Q: What chemical problem does this site on Cellulomonas thioredoxin pose for a minibinder?

A: Much of it consists of loops rich in glycine, proline and alanine. They offer few side chains to grip, so a binder has to work with small nonpolar patches and exposed backbone, with charged residues nearby. All structures and outcomes here come from computational prediction, and no binding has been measured.

Q: The target sequence is: MSTVDVTDLTFEHEVLRSDLPVVVDFWAEWCGPCRLVSPVIEELSEEYAGRVKFVKVDTEENPGLREDMRVQSIPYLAFFTGGELENGLIGARPKAVIKEAVEELLAARETQSGS

The starting binder is: DIEEYYNEVNYLYYDAVENGDEELIEEFNELIDEYVERDGYDNPEEMEKLAELFEEALERKRKRR

This is the structural model for those sequences.
């Protein structure tokens, strides 16, 4: 179990309408640094199973999303909750940094819900 | 500080992409693939070495002009 492949056609359903916070990994086959991030995303997807949804978008296969999200540099991690983009991490980052952003996303969801 | 090494790797890779330096990009990709195969992605010492190898590749390319 782990990440879900998301496309131009499924992004709204899988990410924007998700009941869980979502981390979106924008990547491409040619992108070496994306390969530094991929195993970290897989690990976190298992660690946060049921609490955070991790999805991957191949920017070569999904140019619409690349354009719509204005992804200029990959890897790019986009953090969504309630259909809103809350944060973005550009470039390959250590697991601790990504995990901190995931924890902040979870905290932001609770604050918004408790309004 | 592993984050500083990641920042350097990102910077050098992005700069090569922006300059269209396909040969340097390919060399960087090969270096990264070797590190991923060794599970180096969460190891500060391995990331430091990767950053150093990126710098060396760039330096070699500049001297070969």
């Amino acid at each position: 179990m782990s990440t879900v492949d998301v496309t131009d056609l499924t992004f709204e359903h899988e990410v924007l309408r998700s009941d869980l916070p979502v981390v979106v990994d924008f990547w491409a086959e040619w992108c070496g640094p994306c390969r530094l991030v991929s195993p970290v995303i897989e690990e976190l997807s298992e660690e946060y199973a049921g609490r955070v949804k991790f999805v991957k978008v191949d920017t070569e296969e999904n140019p619409g999303l690349r354009e719509d999200m204005r992804v200029q540099s990959i890897p790019y991690l986009a953090f969504f909750t309630g259909g809103e983009l809350e944060n973005g991490l550009i470039g390959a980052r250590p697991k601790a940094v990504i995990k901190e952003a995931v924890e902040e996303l979870l905290a932001a969801r609770e604050t918004q819900s408790g309004s | 500080d592993i984050e500083e090494y990641y920042n350097e790797v990102n910077y050098l890779y992005y700069d090569a992409v922006e300059n269209g330096d396909e040969e340097l990009i390919e060399e960087f990709n090969e270096l990264i693939d070797e590190y991923v195969e060794r599970d180096g992605y969460d190891n500060p010492e391995e990331m430091e070495k990767l950053a150093e190898l990126f710098e060396e590749a760039l330096e070699r390319k500049r001297k070969r002009r």

What does Y6->F do in the first trial?

A: Binder Y6, in helix 1, lies against target A92, R93 and P94. Predicted affinity is about the same, and the substitution is not kept. Phenylalanine covers the same residues, suggesting that the hydroxyl adds little here.

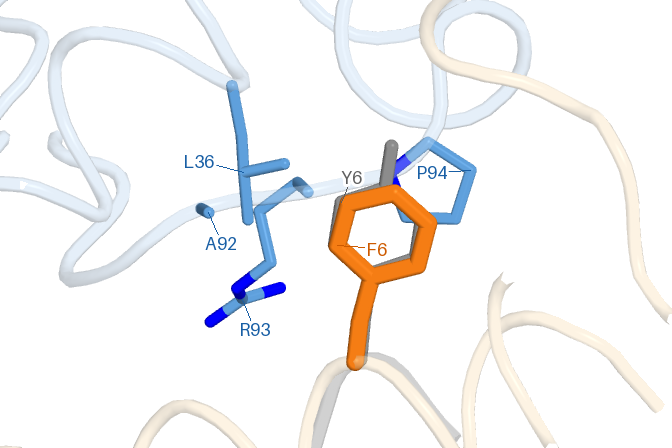
Binder Y6->F beside target L36, A92, R93 and P94, with the old side chain gray, the new one orange and the target's residues blue. Dashes in these pictures mark polar contacts in a single prediction; the text goes by what most predictions agree on, which may be fewer bonds.

Q: What about N10->S with D42->F?

A: Binder N10, in helix 1, touches target G91 and A92 and hydrogen-bonds to the A92 backbone, while loop residue D42 grazes target K95. The pair comes out far behind in the prediction. The binder cannot be placed reliably, so there are no new contacts to interpret. Serine may be too short for the backbone bond, but either substitution could be responsible.

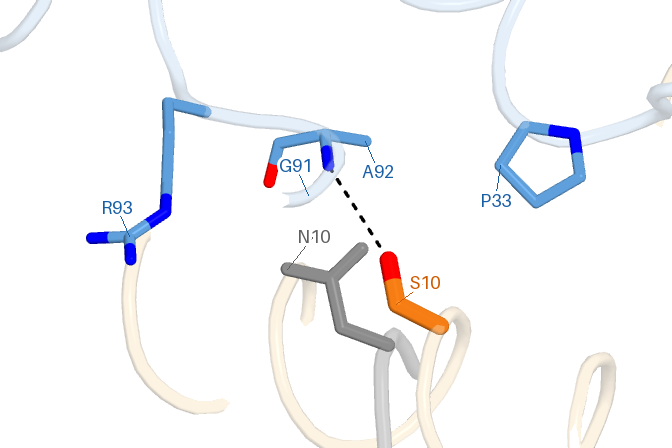
Binder N10->S near target P33, G91, A92 and R93.

Q: And Y13->W?

A: Binder Y13, in helix 1, hydrogen-bonds to the target's G32 backbone and rests on P33. The modelled interface improves, making this the best design so far. Tryptophan gives up that bond but spreads over target W30, C31, G32 and P33. Its broader ring probably buries more of this loop.

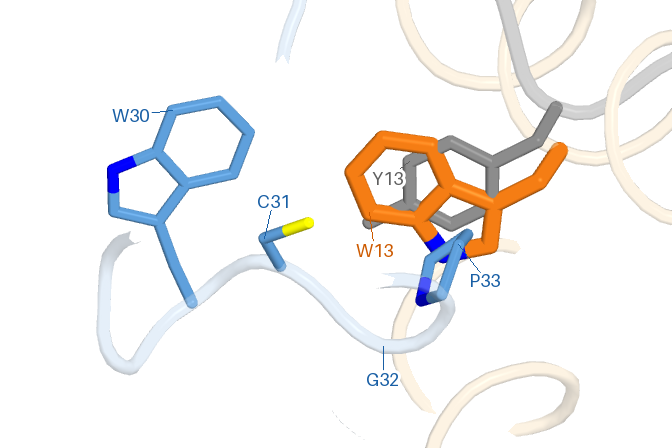
Binder Y13->W with target W30, C31, G32 and P33.

Q: With W13 in place, how do E3->D and Y35->M fare?

A: Binder E3, in helix 1, touches target P94, and Y35, in helix 2, touches target L36. Together they are predicted to be harmless, with no real gain, and are left out. D3 only brushes P94 and V97, and binder Y41 loses a contact with target E43. M35 still meets L36, so a flexible nonpolar chain seems able to replace that ring.

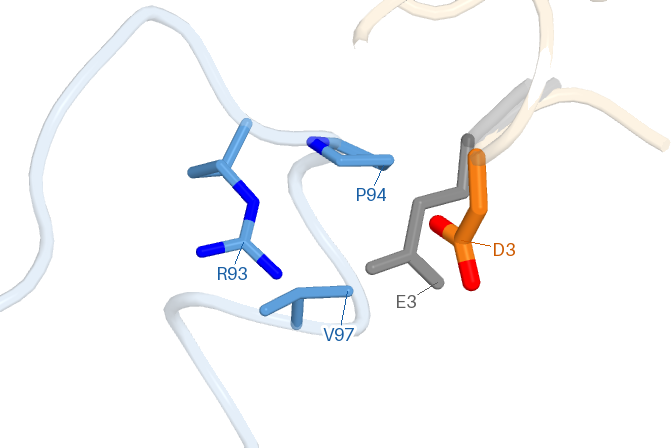
Binder E3->D near target R93, P94 and V97.

Q: Suppose E3->D comes with Y6->L and D42->G?

A: Binder E3 touches target P94, and Y6 spans A92 to P94. In this design, D42 contacts target P94 and K95 and hydrogen-bonds to the K95 backbone. Predicted affinity is much lower. D3 and L6 keep their predecessors' partners, but G42 has no stable contact. Binder N10 also loses target G91, and Y41 loses P39 and its hydrogen bond to E43. Glycine may loosen the loop, or leucine may be a poor stand-in for a flat ring; the trial cannot separate these effects.

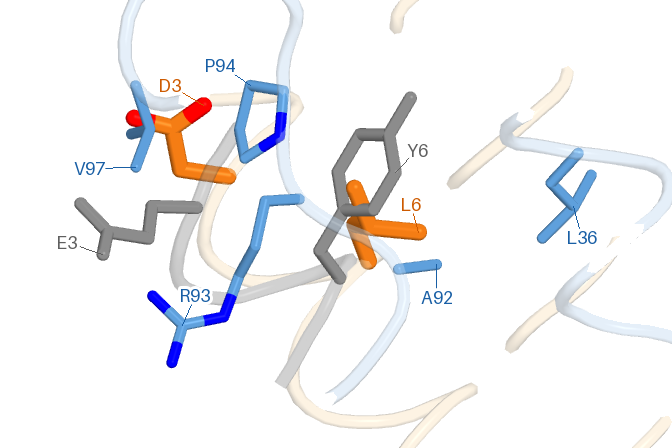
Binder Y6->L and E3->D with target L36, A92, R93, P94 and V97.

Q: What does D42->A do alone?

A: It removes the carboxylate from the binder residue that meets target P94 and K95. The modelled interface is about as good as before, and D42 stays. Alanine makes no lasting contact, and the bond from binder Y41 to target E43 disappears too. This design apparently tolerates both losses.

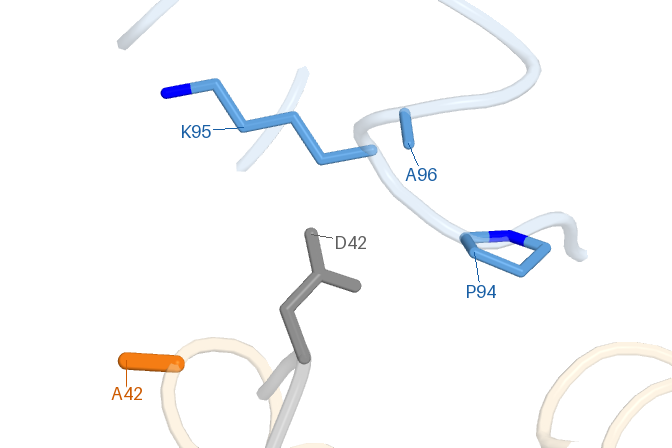
Binder D42->A near target P94, K95 and A96.

Q: How about V36->W?

A: Binder V36, in helix 2, sits against target L36. The substitution is predicted to be harmful. Tryptophan reaches target R35, L36 and P39 and hydrogen-bonds to the R35 backbone, yet binder D33 loses packing against R35, as does D42 against K95. The bulky ring may gain its contacts by unsettling others.

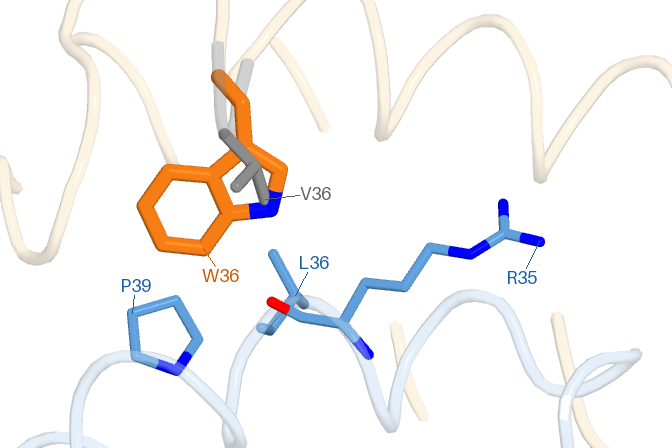
Binder V36->W with target R35, L36 and P39.

Q: And N10->I?

A: Binder N10 lies by target G91 and bonds to the A92 backbone. With isoleucine, predicted affinity is lower. The new side chain touches target P33 and A92, but the hydrogen bond is gone. Exposed backbone here probably needs a polar partner, which a hydrocarbon cannot supply.

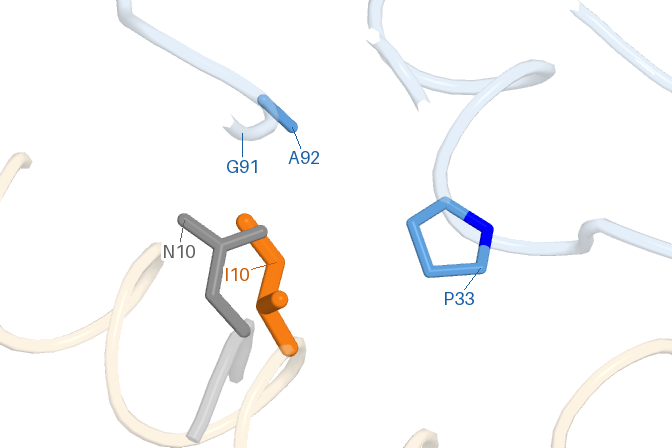
Binder N10->I with target P33, G91 and A92.

Q: What happens with I32->V and L50->M?

A: Binder I32, in helix 2, nestles against target G32, P33 and L36, while L50, in helix 3, just reaches L36. This trial comes out behind in the prediction. M50 makes fuller contact with L36, but V32 no longer reaches P33. The shorter side chain may leave a gap, though neither substitution is tried alone.

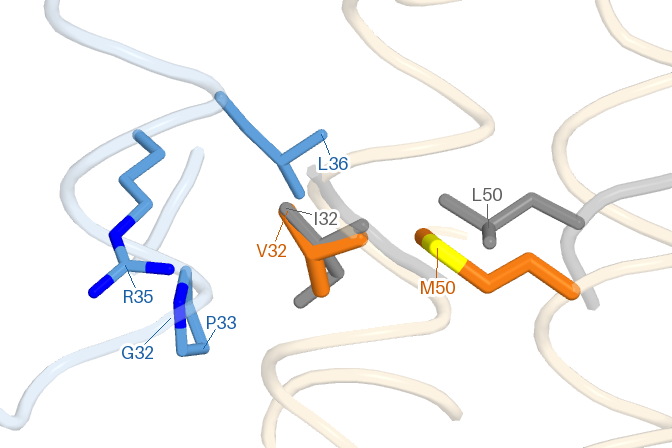
Binder I32->V and L50->M with target G32, P33, R35 and L36.

Q: What about the charge reversal E48->R?

A: Binder E48, in helix 3, has no consistent contact with the target. The substitution is predicted to be harmless but is not adopted. Arginine finds no partner either, which probably explains the indifference.

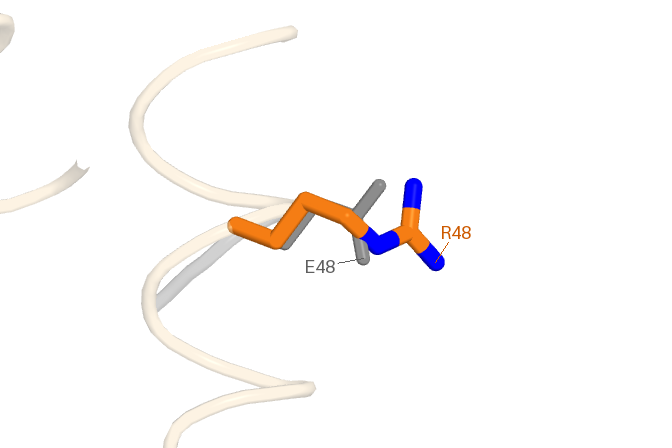
Binder E48->R, with no target residue close enough to draw.

Q: And I2->Y?

A: Binder I2, at the start of helix 1, touches target P94. Predicted affinity hardly changes, so I2 remains. Tyrosine also meets P94. Elsewhere, binder W13 replaces Y14 in bonding to the target's I74 backbone and V17 gains target W30, while N10 loses packing against A92 and V36 against L36. These shifts may cancel.

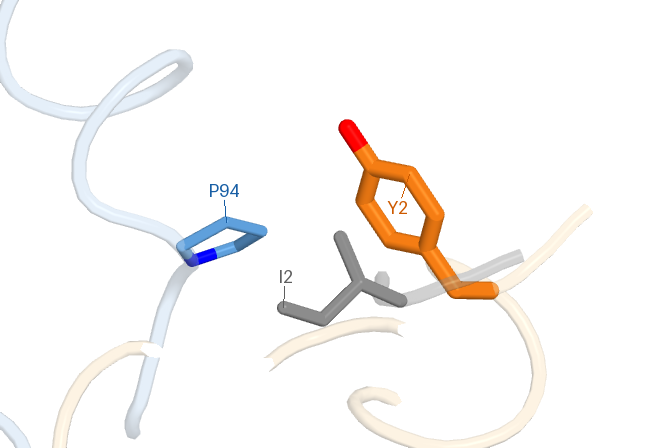
Binder I2->Y beside target P94.

Q: How do E3->A, Y14->S and M47->F work together?

A: Binder E3 touches target P94, and M47, in helix 3, touches L36. Y14, in helix 1, rests on target S73 and I74 and bonds to the I74 backbone. The combination comes out ahead in the prediction and becomes the best design so far.

A3 has no regular contact, S14 hydrogen-bonds to S73, and F47 keeps L36. Binder W13 takes over the I74 bond, V17 meets target W30, and Y41 gains L36. Packing fades between binder I2 and target P94, N10 and A92, and D33 and R35. Serine may make room for W13, but no single substitution can be credited, and a similar rearrangement with I2->Y brings no predicted gain.

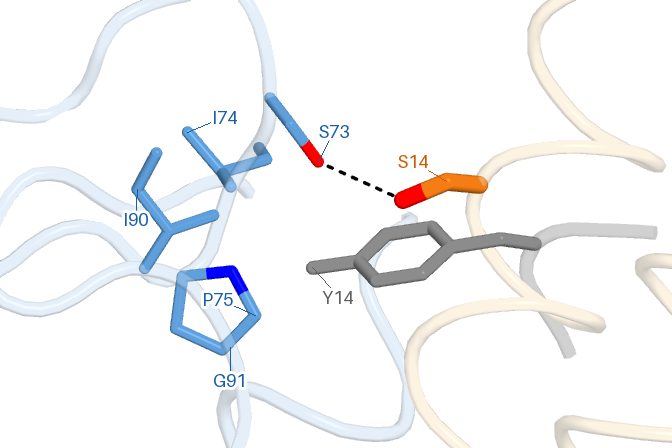
Binder Y14->S with target S73, I74, P75, I90 and G91.

Q: From that design, what do Y6->V and I32->S do?

A: Binder Y6 covers target A92 to P94, and I32 covers G32, P33 and L36. The modelled interface deteriorates sharply. V6 retains only R93, and S32 only L36. Binder F47 moves from target L36 to P94, Y41 loses L36 and P44 loses P94, although V36 regains L36. Shrinking both side chains probably removes too much nonpolar support.

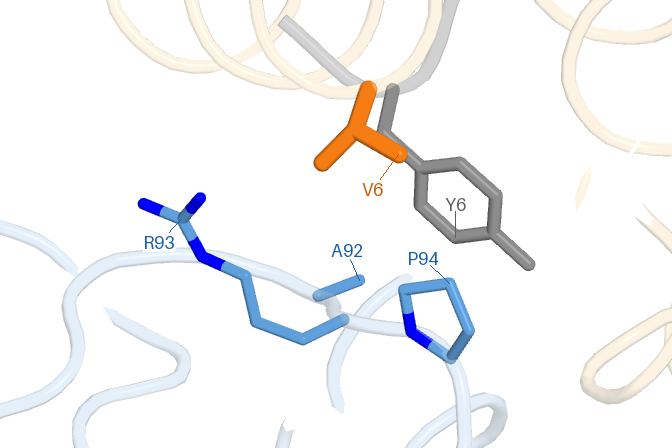
Binder Y6->V with target A92, R93 and P94.

Q: And E34->R with R65->Q?

A: Neither binder E34, in helix 2, nor R65, at the chain's end, has a persistent target contact. Predicted affinity is higher, and both join the best design so far. The new residues make no lasting contact either, so the contacts do not explain the gain.

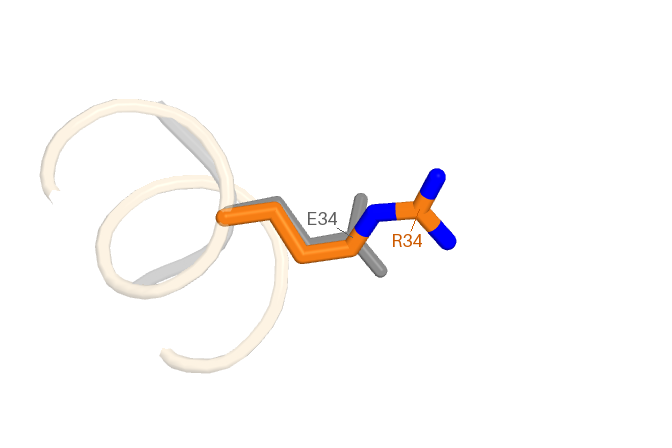
Binder E34->R, with no target residue near enough to show.

Q: What does D42->A do in this background?

A: Binder D42 lies against target K95 and bonds to its backbone. Here the substitution is predicted to be very harmful. Alanine loses K95, binder Y41 loses target L36 and V40, and V17 loses W30. Since the same substitution is neutral earlier, its cost seems to depend on the rest of the design.

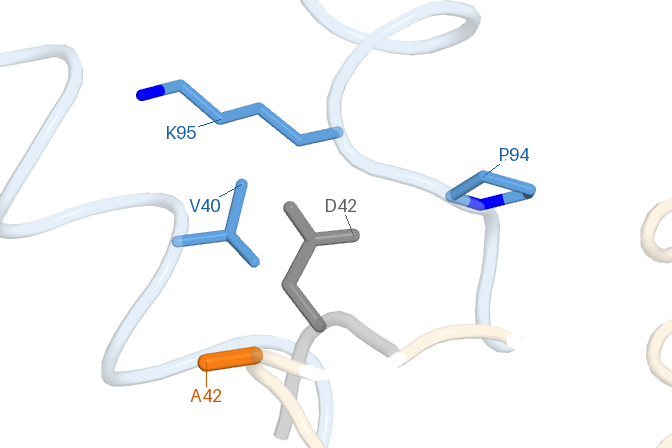
Binder D42->A near target V40, P94 and K95.

Q: What about A3->E with Y6->F?

A: Binder A3 has no stable target contact, while Y6 lies along target A92, R93 and P94. The pair comes out far behind in the prediction. E3 touches P94 and V97, F6 keeps the tyrosine's partners, and binder V36 gains target L36. However, hydrogen bonds from binder N7 to target R93 and from W13 to I74 vanish, along with V17's contact with W30. Helix 1 may be shifting. Y6->F alone is neutral in the starting design, but that does not clear it here.

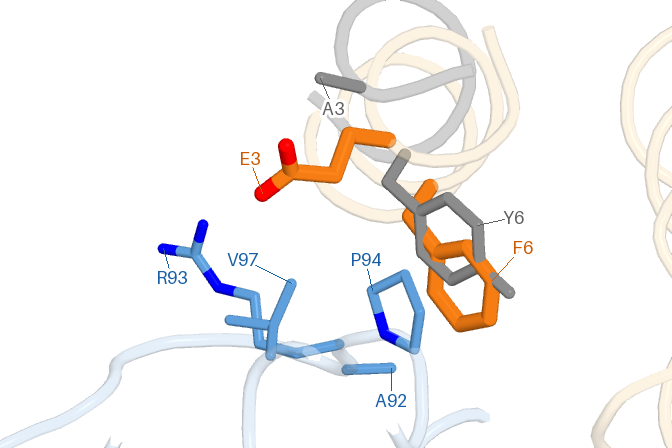
Binder Y6->F and A3->E with target A92, R93, P94 and V97.

Q: Which design is best overall?

A: The one carrying E3->A, Y13->W, Y14->S, E34->R, M47->F and R65->Q. It comes out far ahead of the start in the prediction, with a confidently modelled interface.

Its sequence is: DIAEYYNEVNYLWSDAVENGDEELIEEFNELIDRYVERDGYDNPEEFEKLAELFEEALERKRKRQ

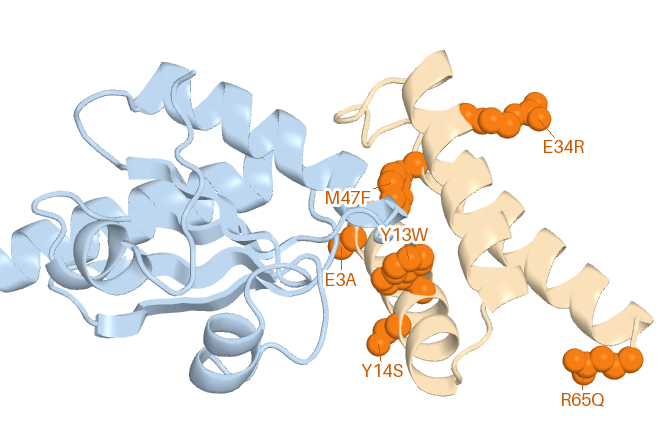
The final complex, with the target pale blue, the binder pale orange and side chains that differ from the start as orange spheres.

Q: So what does this target want from a binder?

A: The predictions favor broad rings over its loops: binder W13 on target W30, C31 and P33, with V17 alongside, and Y6 along A92 to P94. They favor nonpolar cover around target L36, supplied by binder I32, Y35, Y41 and F47.

They also favor polar side chains that meet exposed backbone: binder N10 with target A92, N29 with W30 and G32, D42 with K95, and the W13 ring NH with I74. At the charged residues, binder D33 forms a salt bridge with target R35, N7 bonds to R93, and Y41 to E43, though N7, N29, D33 and Y41 are never varied.

The predictions argue against isoleucine at binder position 10, tryptophan at 36, and shrinking 6 and 32 together. They also caution against alanine at 42, which is tolerated in one design and costly in another.